# RNA polymerase sigma-70 region 4 domain-containing protein: minibinder mutants

Target, RNA polymerase sigma-70 region 4 domain-containing protein: MTAKELLQQYQDAEKEIRAKLDKLERYREMATRTTTSFSKAKVFTSTENKMETIVAGIVDLQSDIEKRVCELRDVQHNVECIIRQVTKSKPRTVLLRRYINGQTWEEIAVAMGITYQWVCELHGQALQEITKNILAS

Starting minibinder, the first template: SAAEKILAALDFIIAASRPLVSFSFEGDGYTEDQANRIYDFEDRAAEIVADAPDDDDGSSALRILRRNLRRRRRR

The two are predicted to dock like this:
Amino acid sequence: MTAKELLQQYQDAEKEIRAKLDKLERYREMATRTTTSFSKAKVFTSTENKMETIVAGIVDLQSDIEKRVCELRDVQHNVECIIRQVTKSKPRTVLLRRYINGQTWEEIAVAMGITYQWVCELHGQALQEITKNILAS
Amino acid sequence: SAAEKILAALDFIIAASRPLVSFSFEGDGYTEDQANRIYDFEDRAAEIVADAPDDDDGSSALRILRRNLRRRRRR
């Protein structure tokens, strides 16, 4: 696993959790459509099984989201610990802004009062140091 | 009707999930106010399904919701 992949784990986990929340909303929409079918179809066995399946899916997804949210805290801590190994303050700040706060490279440049090109150089310096730390462990 | 109660309870269950996700991304930790909002949504869902009629159309789905919400309220 590269230094960049290791640092990206927090943002990737966040995106996955948000996608699961979107899926929860889609299940809710399915439940509405199934309820409408109850009113029209009067086919108890088939319609009841469909609602039961949707509700079970929602309950399971809610549990999965809760577990993933708890795990996200551990992922954040691990990524922050890796970032703290970077000894110089400016390269470390670039990593925090990028990989924890989710800022774009332009936002980082503006926030730090430096050029985009210099942000890229600080980022590269930080990745070099983290790569050395991975190889030394 | 049972169907209406199921949909209402699902809305509160989903409403409880949103603050949980948002809270984790802000990095400030769990505040008492945020925890109380989540518990309130879950309690309201539990009340709805507890009072819901057990008709043929929704009884299996209601039983799943009741069991899940009882377990979560113990947390």

Every structure here, and every gain, loss or lack of change in binding, was computed rather than measured.

## Helix 1 beside the target's R28 and T35

The first mutant carried L7F, F23L and F25L, all on the binder's helix 1. It was a far poorer predicted binder, so the template was kept. In the template, L7 sat against the target's R28, A31, T32 and T35, and F25 lay against E14, I17, R18 and L72, while F23 had no lasting contact. The mutant was not placed reliably on the target, so its new contacts can't be read. Phenylalanine is bulkier than leucine and may have been too large for the space at position 7, but the three mutations were not separated.

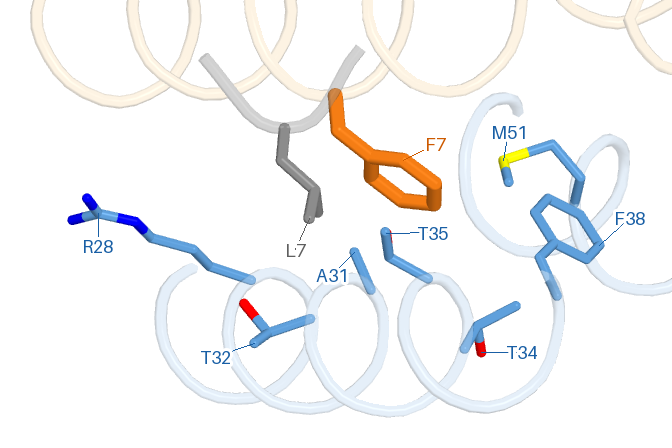
L7F on the binder, with the old side chain in gray, the new one in orange and the target's residues, including R28, A31, T32 and T35, in blue. Only one of the repeated predictions is pictured each time, with dashes for its possible hydrogen bonds; some don't hold up in repeat predictions, and the text doesn't count them.

The next mutant combined L7F with I6V and D57N. Predicted affinity was again far lower, and the template stayed the same. I6 had only brushed the target's M51 and V55, and D57, in the loop before helix 3, had rested on F44. I6V was a mild trim of one greasy side chain, and D57N removed a negative charge. L7F replaced the residue with the most contacts of the three, so the added bulk there is a reasonable suspect, though not a proven one.

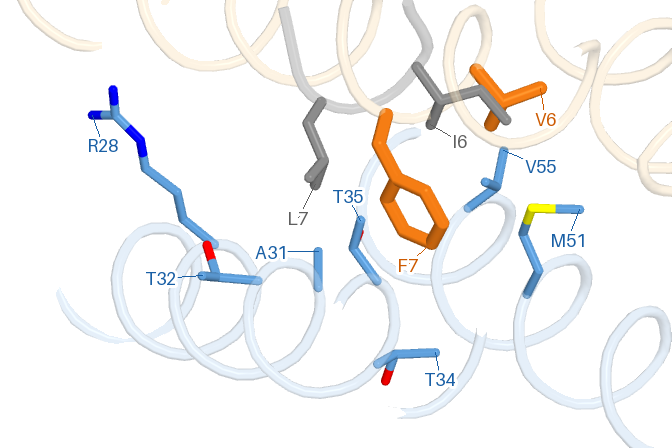
L7F and I6V near the target's R28, A31, T35, M51 and V55.

L7F came a third time with F23Y and I64R. This mutant, too, was predicted to bind far worse and was dropped. I64, on the binder's helix 3, had packed against the target's E52, V55 and A56. Arginine could in principle have paired with E52, but it also put a charge where a greasy side chain had met V55 and A56, which may have cost more than it gave. F23 had no steady partner in the template, so the contacts say little about F23Y.

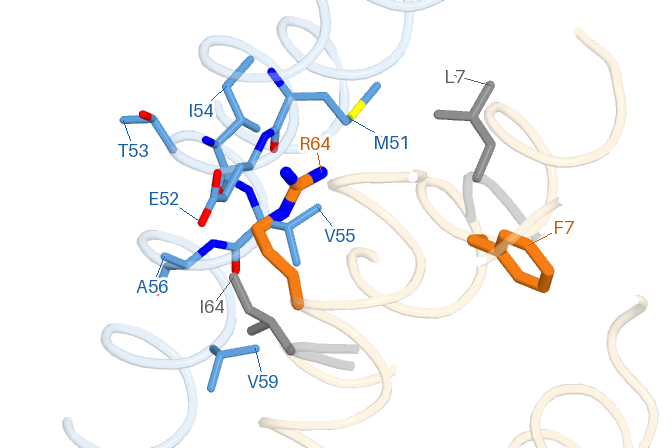
L7F and I64R laid onto the template's pose, near the target's M51, E52, V55 and A56.

## Helix 3 beside the target's M51, E52 and V55

The mutations I6P, S60E and A61V were made together. Predicted binding was greatly reduced, and the template was retained. S60 had sat against the target's E52, and A61 against M51 and V55. Glutamate at position 60 would have brought a second negative charge up to E52, so repulsion is a likely part of the loss. I6P and A61V were changed at the same time, and their shares are unknown.

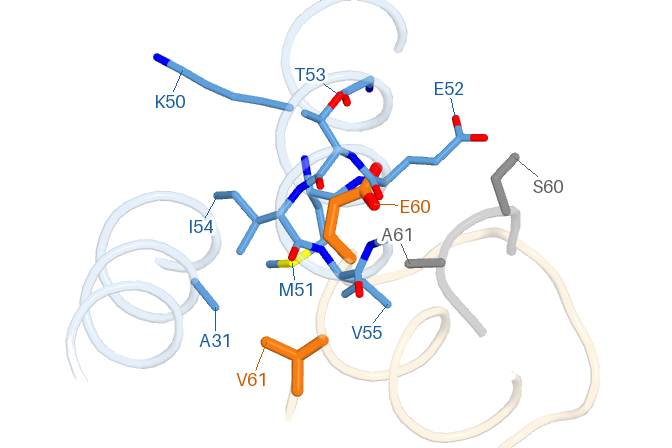
A61V and S60E laid onto the template's pose, near the target's M51, E52 and V55.

## The start of helix 1 and the loop at D57

A3N, L7V and D57I made up the next mutant. It was predicted to bind worse, by a plain margin, and was not carried forward. Here the complex could be read. N3 moved from the target's T35 to F38, V7 kept A31 but lost R28, T32 and T35, and I57 lost F44 without finding a new partner. Valine is shorter than leucine, which probably explains the thinner contact at position 7.

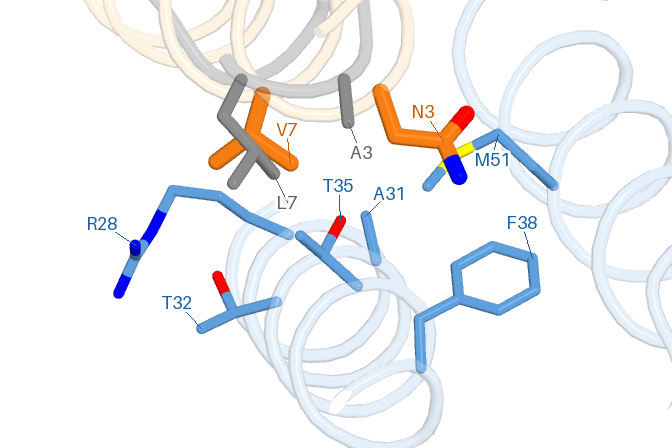
L7V and A3N near the target's R28, A31, T32, T35 and F38.

L7I was then tried with I13E and F23I. Predicted affinity fell sharply, and the template did not change. I13 had packed against the target's Q62, and the mutant gave no dependable view of what replaced that contact. Isoleucine is as greasy as leucine and about the same size, so L7I alone would not obviously be harmful. I13E, which put a charge in place of a greasy side chain, looks the more disruptive mutation, but that is only an inference.

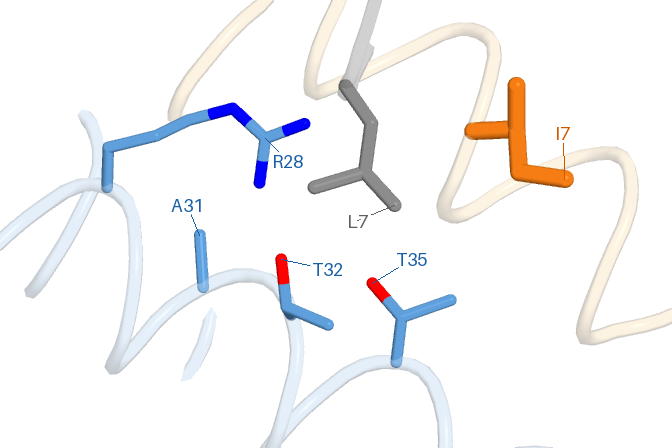
L7I laid onto the template's pose, near the target's R28, A31, T32 and T35.

## The far end of helix 1: L20, S24 and F25

This mutant held A3I, L20R and F25L. It was a much poorer predicted binder, and the template was kept. L20 had lain against the target's E66 and V69, and F25 against E14, I17, R18 and L72. Arginine might have paired with E66, yet it gave up leucine's greasy contact with V69, which may be why no benefit appeared. The effects of A3I and F25L can't be told apart from it.

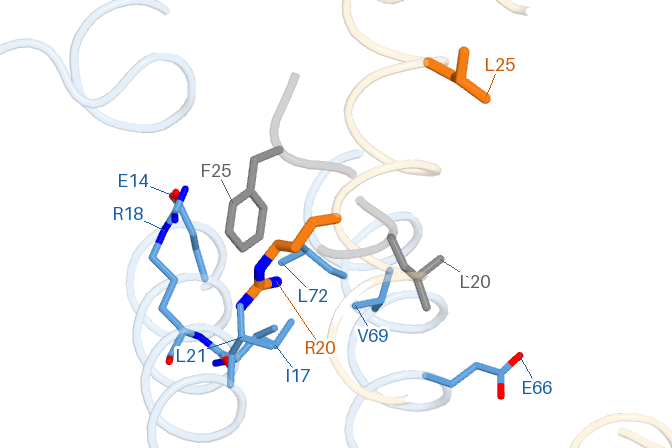
F25L and L20R laid onto the template's pose, near the target's E14, I17, E66, V69 and L72.

L20R and F25L returned, this time with N68A on helix 3. The mutant was predicted to bind far worse, leaving the template as it was. N68 had touched the target's V59, and alanine would have offered a smaller surface there. Since the other two mutations had already appeared together in a mutant with a large predicted loss, this one says little about N68 itself.

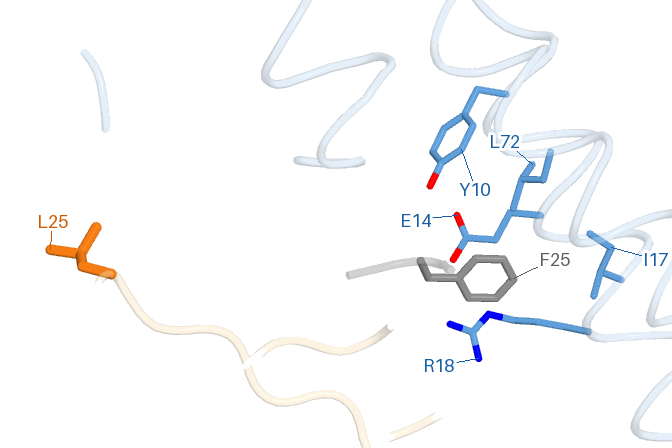
F25L laid onto the template's pose, near the target's Y10, E14, I17, R18 and L72.

The next mutant joined A3G, S24A and F25K. It was a better predicted binder and became the new template, so G3, A24 and K25 were carried forward. K25 gave up the target's I17 and L72 but formed a salt bridge with E14, at the price of sitting near the like-charged R18. The backbone at A24 gained a hydrogen bond to R73, while G3 only grazed T35. Nearby, the binder's V21 picked up E14 and lost L21. The new charge pairing with E14 is the likeliest source of the gain, though the three mutations were never tested singly.

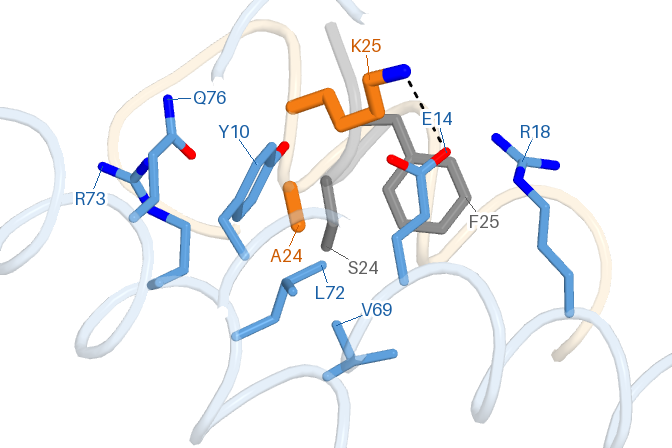
F25K and S24A near the target's Y10, E14, R18, L72 and R73.

## Positions at the edge of the contact

A16S, D51E and R63S were added to the new template. Predicted binding was much reduced, and the mutant was discarded. A16 had only skimmed the target's Q62, and neither D51 nor R63 had a steady partner. All three mutations look modest, and the contacts don't explain so large a loss.

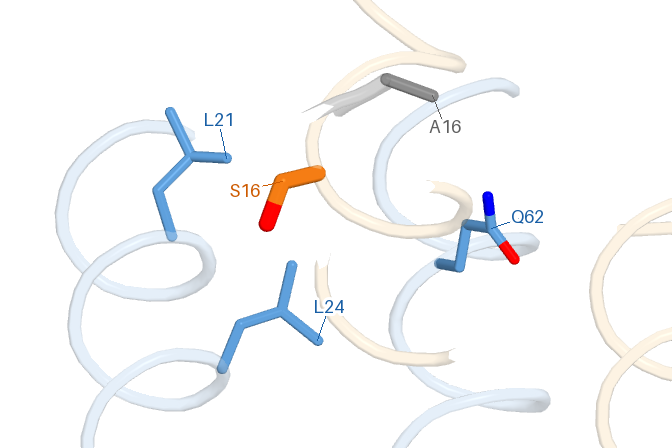
A16S laid onto the template's pose, near the target's L21, L24 and Q62.

The following mutant carried L7K, A24Q and D57G. It was predicted to bind far worse, and the template stood. L7 still packed against the target's R28, A31, T32 and T35, so lysine would have set a positive charge beside R28 in place of a greasy side chain. That repulsion is a plausible cause. A24 had met R73 through its backbone, and D57 no longer had a steady partner in this template.

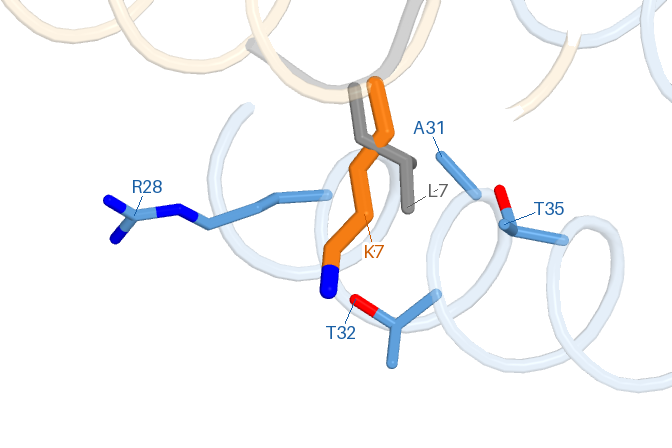
L7K near the target's R28, A31, T32 and T35.

## Charges on helix 1 and the loop after it

R18Q, G29R and Y30R came together. Predicted affinity was far lower, and none of them was kept. The binder's R18 had formed a salt bridge with the target's E25. Glutamine has no charge and could not replace that pairing, which probably contributed to the loss. G29 and Y30, in the loop after helix 1, had only light contact with R73 and V69.

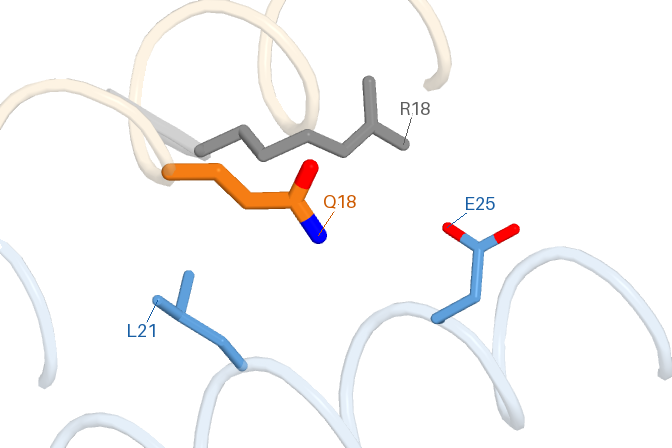
R18Q near the target's L21 and E25.

D11Y, G27D and G29D formed the next mutant. It, too, was a far poorer predicted binder, and the template was unchanged. D11 had made a salt bridge with the target's R28, and tyrosine, being uncharged, could not do so. This is the clearest likely cost. G27 had held R73 by a backbone hydrogen bond. Negative charges near R73 might have been expected to help, but no help was seen in this combination.

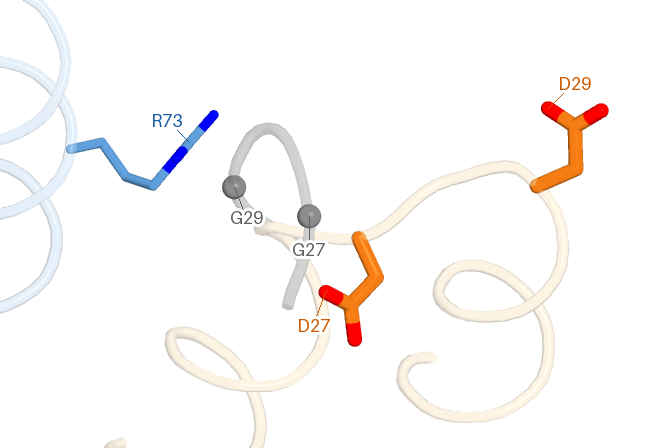
G29D and G27D laid onto the template's pose, near the target's R73.

I14Q, A16V and S17K were tried next. The mutant was predicted to bind far worse and was set aside. I14 had packed against the target's L24 and the side chain of R28, while A16 and S17 had made only glancing contact. Swapping a greasy isoleucine for polar glutamine beside L24 probably weakened the fit, although A16V and S17K may have added to the damage.

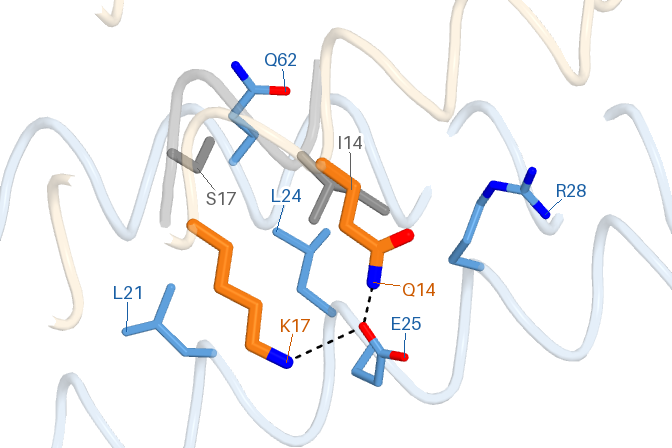
I14Q and S17K near the target's L21, L24, E25, R28 and Q62.

## Both helices and the loop between them

L7E, A61H and I64Y changed helix 1 and helix 3 at once. Predicted binding was greatly reduced, and the template was retained. Glutamate at position 7 might have paired with the target's R28, but it gave up the greasy contact with A31, which may have mattered more. A61 and I64 had packed around M51, V55 and A56, where histidine and tyrosine are much larger than the residues they replaced.

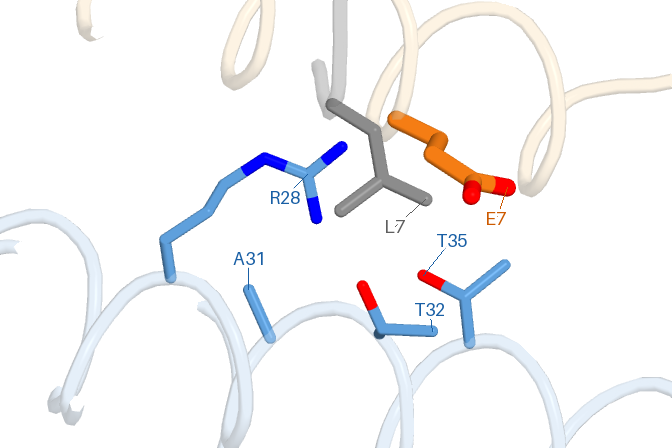
L7E laid onto the template's pose, near the target's R28, A31, T32 and T35.

Y30P, A50E and G58Y made up another mutant. It was predicted to bind better than the template, and all three mutations were carried forward. P30 and E50 had no steady contact with the target. Y58, in the loop before helix 3, packed against T35, F38 and M51, where glycine had reached nothing. Its large aromatic side chain is the likeliest reason for the gain, but no mutant tested it alone.

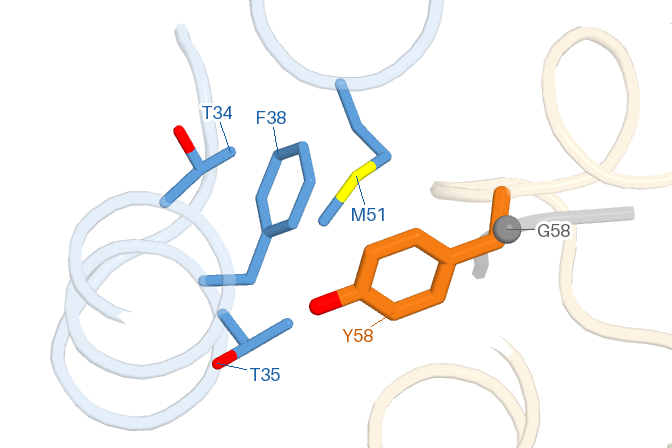
G58Y near the target's T34, T35, F38 and M51.

That last mutant was the best design overall, with a predicted affinity far higher than the starting minibinder's. It differed from the start by A3G, S24A, F25K, Y30P, A50E and G58Y.

Final minibinder: SAGEKILAALDFIIAASRPLVSFAKEGDGPTEDQANRIYDFEDRAAEIVEDAPDDDDYSSALRILRRNLRRRRRR

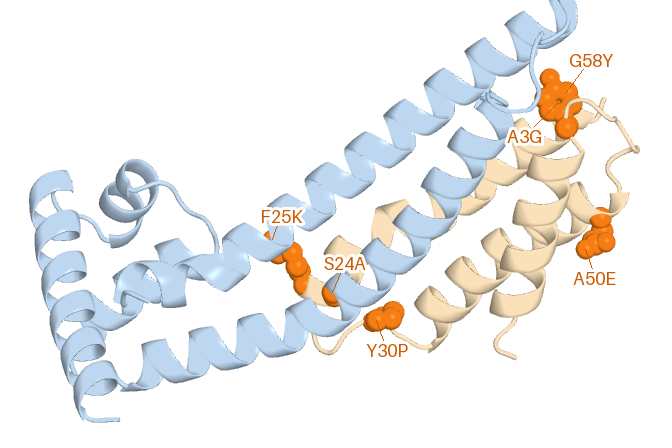
The whole final complex, with the target in pale blue, the binder in pale orange and the side chains that differ from the start as orange spheres.

## What this target favors in a binder

The predictions favor a greasy face on helix 1, with L7 against the target's R28, A31, T32 and T35, I14 against L24 and R28, and L20 against V69. Every replacement tried at L7 (F, V, I, K and E) came in a mutant with lower predicted affinity, though always with other mutations.

Charges appear to suit a few places: the binder's D11 facing R28, its R18 facing E25, and K25 facing E14. Leucine at position 25 appeared only in poorer predicted binders, while lysine appeared in a better one.

On helix 3, small S60 and A61 and greasy I64 fit beside M51, E52, V55 and A56. The predictions advise against extra negative charge near E52, and against bulk or charge at A61 and I64. Just before that helix, an aromatic residue at position 58 is favored for reaching T35, F38 and M51.

These lessons come from grouped mutations, so each is a lead to test singly.